# A nanobody against an SHSP domain-containing protein

The target was an SHSP domain-containing protein from the TACK group.

Target sequence: MVDQIKLSMDIPGVEKKNLELKVSEKTVIVRASAVIGKRNVHYYRRIDLPVEIDPDSVKARLTAGVLEITARIKPRGFREVTVE

Starting nanobody, numbered sequentially along the chain: QVQLVESGGGSVQAGGSLRLSCAASGYTLSIAAMGWFRQAPGKEREGVAALRTRDGSTYYADSVKGRFTVSLDNAKNTVYLQMNSLKPEDTALYYCAASRVWIDDYFGFSQWEYWGQGTQVTVSA

All structures, and the effects of all sequence changes, were inferred by computation rather than measured.

## The three loops and the target's Arg45–Asp48 stretch

The first mutant combined Ala32→Gln in CDR1 with Ser110→Asp in CDR3, and the predicted effect was negative. Ala32 had made no consistent contact, whereas Ser110 had hydrogen-bonded to target Arg45 and the backbone of target Asp48. An aspartate near Asp48 could be repelled, but the mutant could not be placed reliably on the target, and either replacement might have been responsible. The starting design remained the running best.

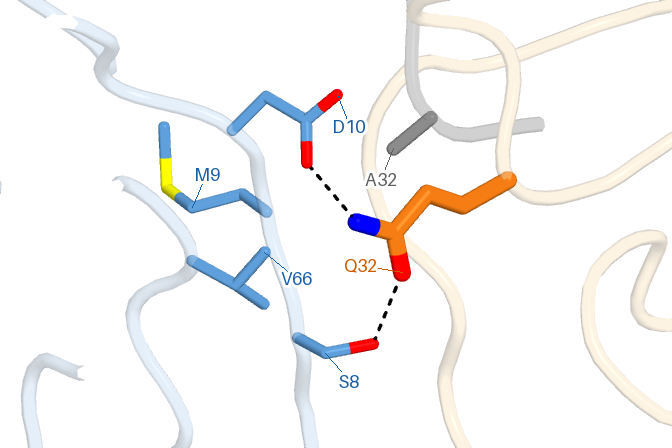
Ala32→Gln near target Ser8, Met9, Asp10 and Val66, with the old side chain in gray, the new one in orange and target residues in blue. In every panel, a dashed line is a polar contact in that particular model; the discussion ignores those that don't recur across predictions.

Arg100→Lys with Ser110→Gly, both in CDR3, was predicted to be neutral, and neither was kept. Arg100 had hydrogen-bonded to the backbone of target Tyr44 while lying close to the like charge of target Arg45. Lysine rested against Arg45 instead, and Gly110 only grazed target Asp48. In this combination, the original hydrogen bonds at both positions appeared dispensable.

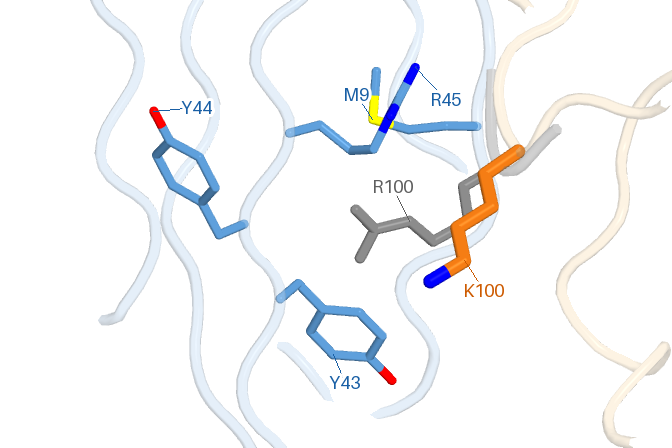
Arg100→Lys beside target Met9, Tyr43, Tyr44 and Arg45.

Pairing Tyr27→Trp in CDR1 with Arg54→Phe in CDR2 had a strongly negative predicted effect. Tyr27 had no regular partner, while Arg54 had leaned on target Val66. Phenylalanine might suit a valine, but it removed a positive charge near the target's acidic Asp10 and Glu68. No dependable binding geometry emerged to test that explanation.

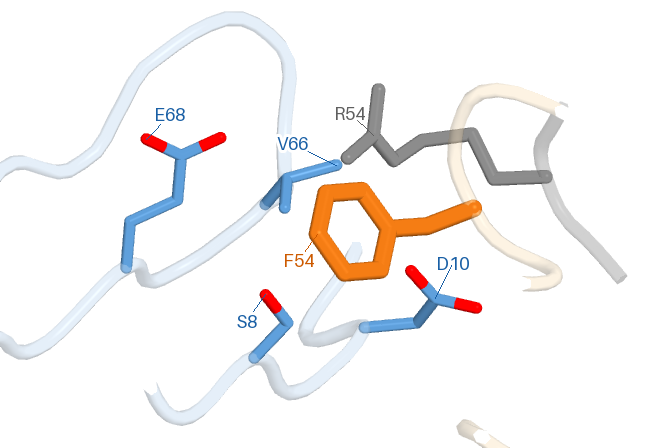
Arg54→Phe near target Ser8, Asp10, Val66 and Glu68.

## CDR3 and the target's Ile5–Leu7 patch

For the CDR3 triple mutant Ile103→Arg, Tyr106→Asp and Ser110→Ile, the predicted effect was also strongly negative. Ile103 had sat against target Ile5 and Leu7, and Tyr106 against target Ile5, Pro50 and Val51. Charged groups are costly to bury on such a nonpolar surface, and isoleucine lacks the hydroxyl of Ser110. Any of these could have contributed, and the mutant's position on the target was uncertain.

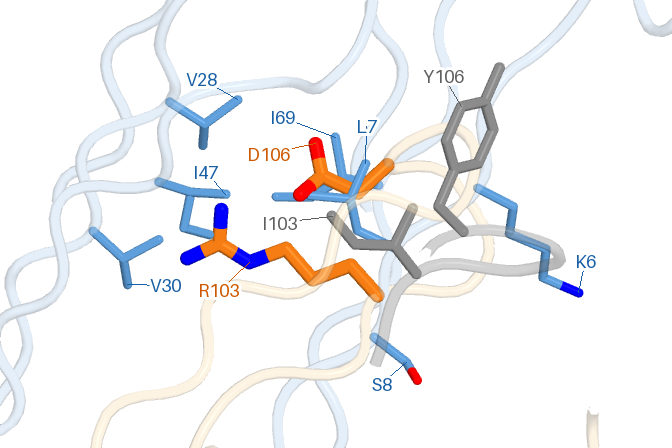
Ile103→Arg and Tyr106→Asp laid onto the earlier design's pose, with target residues including Lys6, Leu7, Ser8 and Ile47.

Ile103→Ala alone produced a large negative predicted effect, leaving no well-defined complex. Alanine kept the site nonpolar but reduced its side chain to a methyl group. The position therefore seemed to need enough bulk to reach target Ile5 and Leu7, and simply avoiding charge was not sufficient.

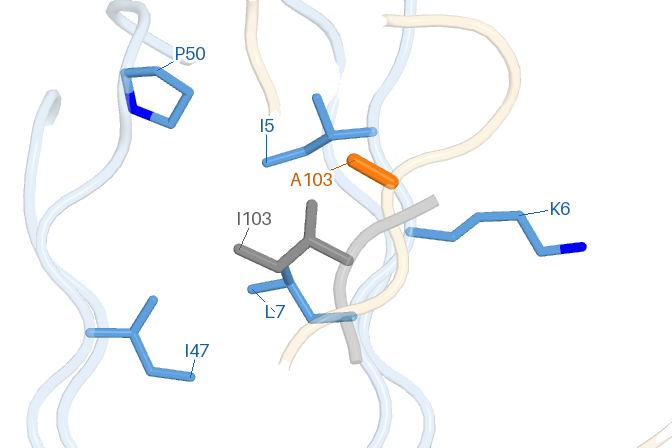
Ile103→Ala among target Ile5, Lys6, Leu7, Ile47 and Pro50.

The next mutant carried Tyr27→His, Arg52→Asn and Gln111→Lys, one in each CDR, and its predicted effect was sharply negative. Tyr27 had been uninvolved and Arg52 had only brushed target Ser8. Gln111 had lain against target Ile47 and hydrogen-bonded to target Arg45 and the Asp48 backbone. Lysine near Arg45 was a plausible liability, though without a credible model of the complex the cause stayed open.

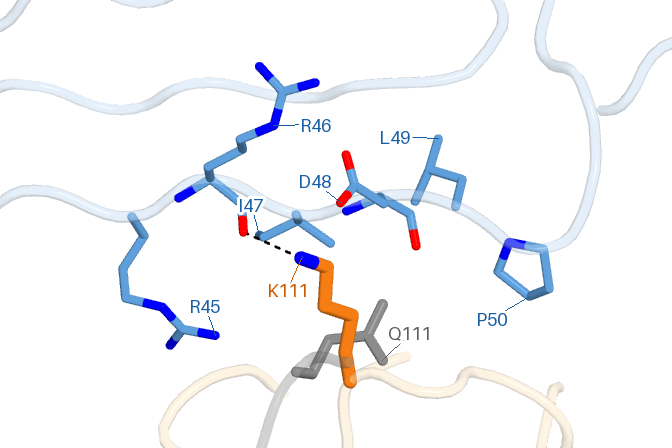
Gln111→Lys beside the target stretch from Arg45 to Pro50.

A strongly negative effect was likewise predicted for Leu29→Arg in CDR1 together with Arg54→Asn and Ser110→Asp. Leu29 had lacked a stable contact, while the other replacements shortened the side chain on target Val66 and again put an acid near target Asp48. The mutant had no settled placement. Both it and the first mutant contained Asp110, but neither tested that residue alone.

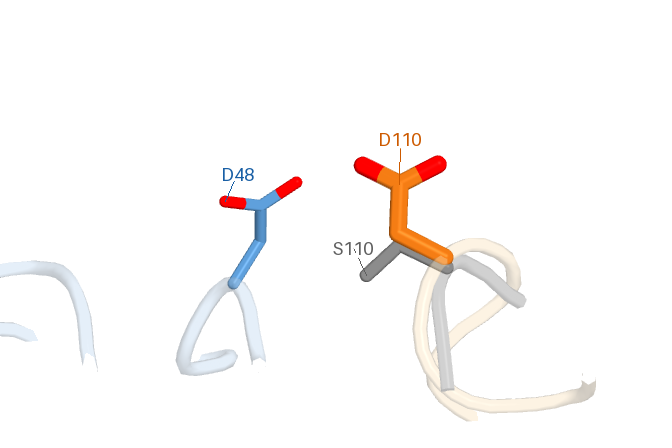
Ser110→Asp laid onto the earlier design's pose, next to target Asp48.

The predicted effect of Asp105→Asn in CDR3 was positive, and this mutant became the running best. Asp105 had no steady partner, and asparagine just reached target Val2. Elsewhere, the nanobody's Ser110 settled against target Asp48 and its Gln111 drew away from target Ile47. These small shifts did not clearly explain the gain, although shedding a charge beside the nonpolar patch may have helped.

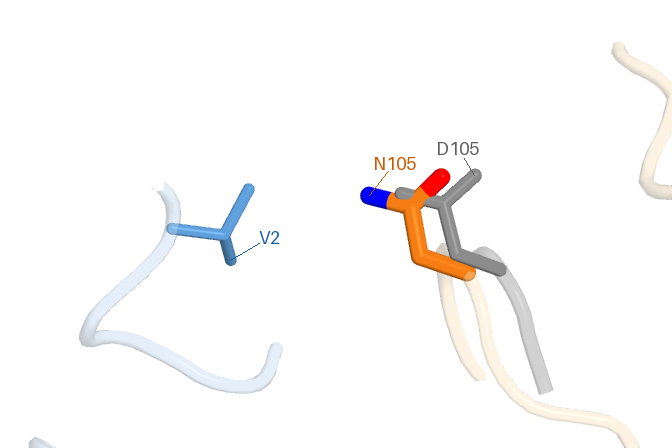
Asp105→Asn near target Val2.

On this background, Ile103→Pro with Tyr106→Phe was strongly negative in its predicted effect, and no reliable complex was obtained. Phenylalanine preserved the ring that had covered target Ile5, Pro50 and Val51. Proline was the more drastic change, since it gave up the isoleucine's reach and constrained the backbone between Trp102 and Asp104, which hydrogen-bonded to the backbone of target Ser8 and Lys6, respectively. It was the likelier cause, though not an isolated one.

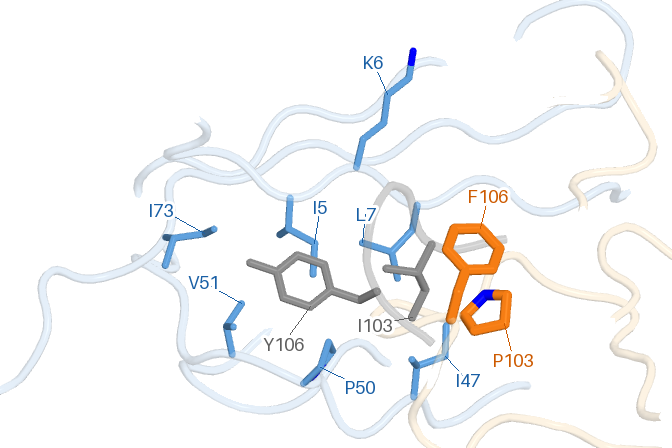
Ile103→Pro and Tyr106→Phe laid onto the earlier design's pose, with target Ile5, Leu7, Pro50 and Val51 among the residues drawn.

Ile103→Gln combined with Gln111→Trp gave another large negative predicted effect, again with no clear placement. Glutamine brought a polar amide to target Ile5 and Leu7. Position 111 had bonded to target Arg45 through its backbone, which tryptophan could in principle still do, but the large ring may have crowded the site.

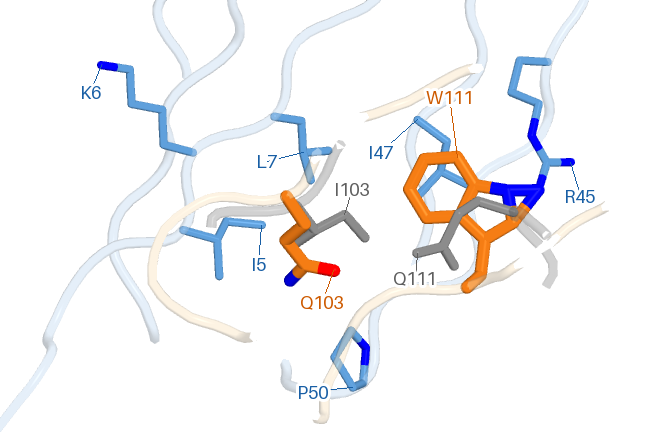
Ile103→Gln and Gln111→Trp with target Ile5, Leu7, Arg45, Ile47 and Pro50.

With Ile31→Arg in CDR1, Arg52→Phe and Tyr106→His, the predicted effect was negative. Arg31 pressed against target Asp10, which isoleucine had only skimmed, and the nanobody's Tyr27 and Arg100 gained hydrogen bonds to that aspartate. However, Phe52 lost the light touch on target Ser8, and Ser110 let go of target Asp48. His106 kept target Pro50 but lost Ile5 and Val51, suggesting that a smaller, more polar ring covered this patch less well.

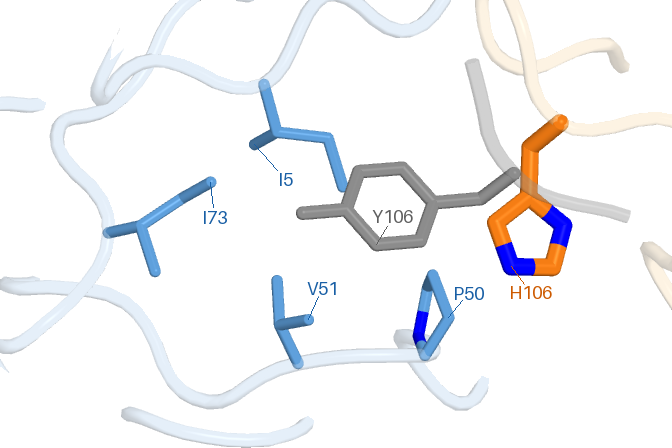
Tyr106→His beside target Ile5, Pro50, Val51 and Ile73.

## The target's Arg45 and its Lys6–Pro12 segment

Arg100→Trp with Asp104→Glu had a positive predicted effect, and both were carried into the new running best. Tryptophan lay against target Arg45, where arginine had placed a like charge. An aromatic ring can interact favorably with an arginine, making this the more apparent source of the gain, although the two replacements were not separated. Glu104 kept the aspartate's packing and backbone hydrogen bond with target Lys6.

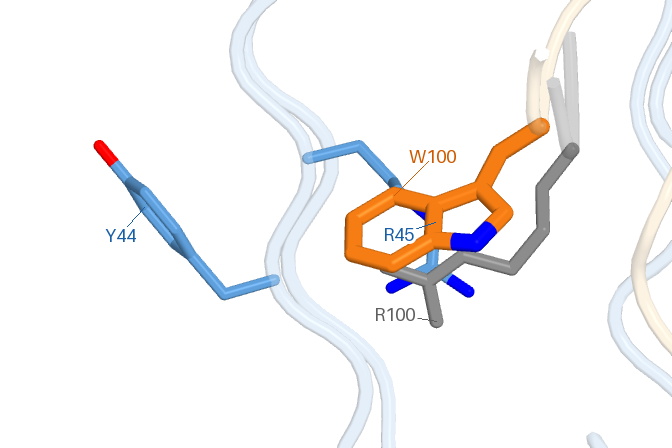
Arg100→Trp beside target Tyr44 and Arg45.

Ser110→Gln on its own was predicted to have a negative effect. By now the serine had lost its hydrogen bond to target Asp48 and was only marginally in contact, and glutamine found no lasting partner. So small a change in contacts did not account for the result.

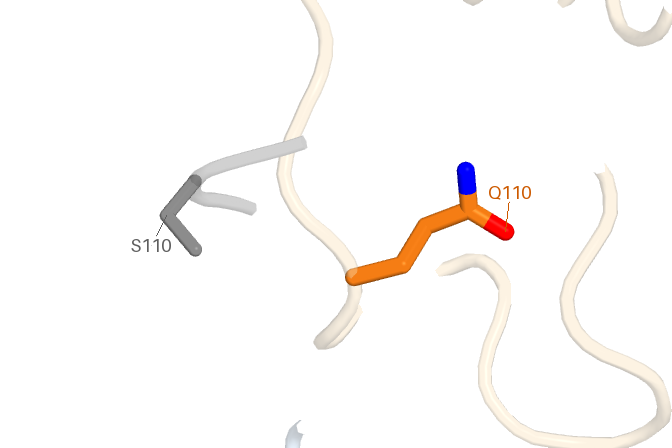
Ser110→Gln, with the old binder laid onto the new pose and no target residue close enough to be drawn.

The reversion Trp100→Arg, accompanied by Trp102→Phe, had a strongly negative predicted effect. Arg100 once more faced the positive charge of target Arg45. Phe102 retained the backbone hydrogen bond to target Ser8, but the nanobody's Arg52 lost its own bond to that serine. New contacts, including Tyr106 with target Ile73, did not compensate. The result was consistent with a preference for tryptophan at 100, though the smaller ring at 102 may also have mattered.

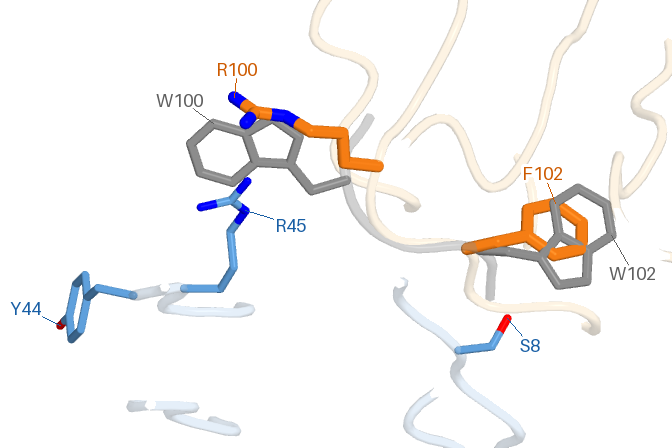
Trp100→Arg and Trp102→Phe with target Ser8, Tyr44 and Arg45.

For Leu29→Phe, the predicted effect was essentially neutral, so leucine stayed. It had made only glancing contact with target Asp10 and Pro12, and phenylalanine made none consistently. Little seemed to depend on this peripheral contact.

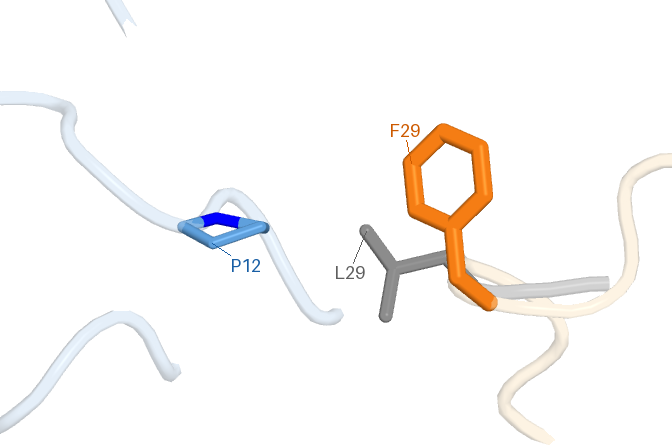
Leu29→Phe near target Pro12.

Together, Ala32→Ser, Glu104→Trp and Ser110→Arg gave a positive predicted effect, and all three entered the running best. Where alanine had merely bordered target Ser8, Met9 and Asp10, the serine hydrogen-bonded to the Asp10 backbone. Trp104 preserved the backbone bond to target Lys6 and spread its ring across Lys6, Leu7 and Ser8. Arg110 had no persistent contact, while the nanobody's Ser30 and Gln111 gained hydrogen bonds to target Arg45 and the Asp48 backbone, respectively. The credit could not be divided among the replacements.

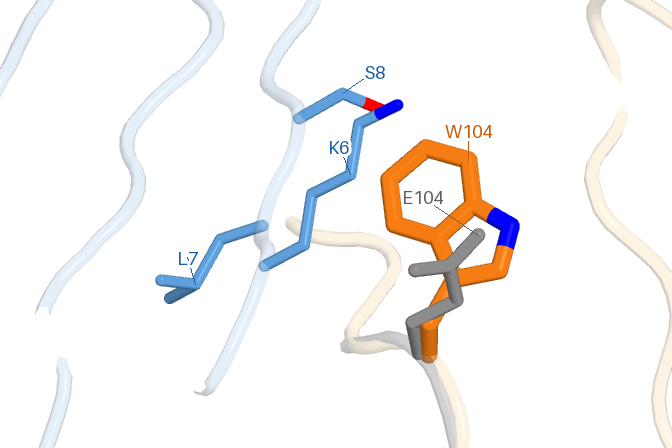
Glu104→Trp over target Lys6, Leu7 and Ser8.

The single replacement Ile103→Thr was strongly negative in its predicted effect and was not kept. Isoleucine had spanned target Ile5, Leu7 and Pro50, whereas threonine reached only Leu7. Threonine is also branched at its β-carbon, but it is shorter and bears a hydroxyl. As with alanine, the loss of nonpolar bulk offered the simplest explanation.

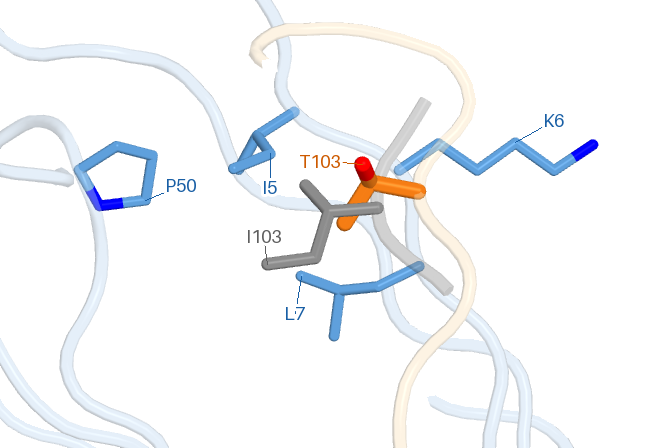
Ile103→Thr among target Ile5, Lys6, Leu7 and Pro50.

## What the target wants from a binder

The best design overall differed from the start by Ala32→Ser, Arg100→Trp, Asp104→Trp, Asp105→Asn and Ser110→Arg. Its predicted interface was well defined and far more favorable than the original.

Final nanobody: QVQLVESGGGSVQAGGSLRLSCAASGYTLSISAMGWFRQAPGKEREGVAALRTRDGSTYYADSVKGRFTVSLDNAKNTVYLQMNSLKPEDTALYYCAASWVWIWNYFGFRQWEYWGQGTQVTVSA

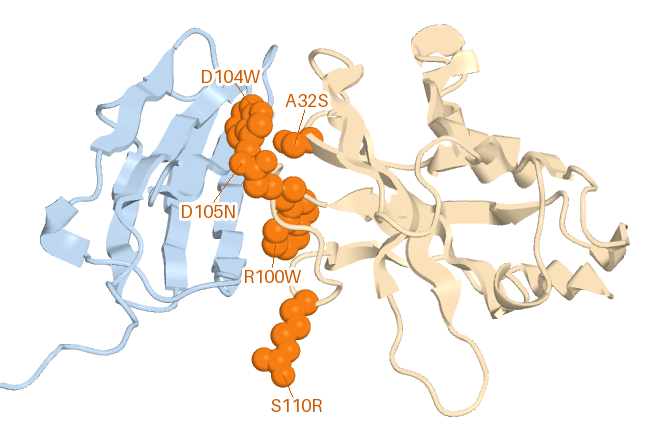
The whole final complex, with the target in pale blue, the binder in pale orange and side chains that differ from the start as orange spheres.

The predictions favored a CDR3 that paired with the target's strand, using the backbone at positions 102 and 104 to bond to target Ser8 and Lys6. Nonpolar side chains carried the adjoining surface: Val101 on target Leu7, Met9 and Ile47, Ile103 on target Ile5, Leu7 and Pro50, and Tyr106 on target Ile5, Pro50 and Val51. Isoleucine at 103 was the clearest preference, since every mutant that replaced it fared much worse.

Around this core, the predictions favored neutral asparagine at 105. With less certainty, because they arrived in combinations, they also favored tryptophan at 100 against target Arg45, tryptophan at 104 over target Lys6 to Ser8, and serine at 32 bonding to the target's Asp10 backbone. In the final model, the nanobody's Arg52 hydrogen-bonded to target Ser8, its Arg54 formed a salt bridge with target Asp10, and its Gln111 bonded to the target's Asp48 backbone.

The predictions argued most firmly against a small or polar residue at 103. More tentatively, they disfavored a positive charge facing target Arg45, an acid near target Asp48, a smaller or charged residue at 106, and the loss of the CDR2 arginines.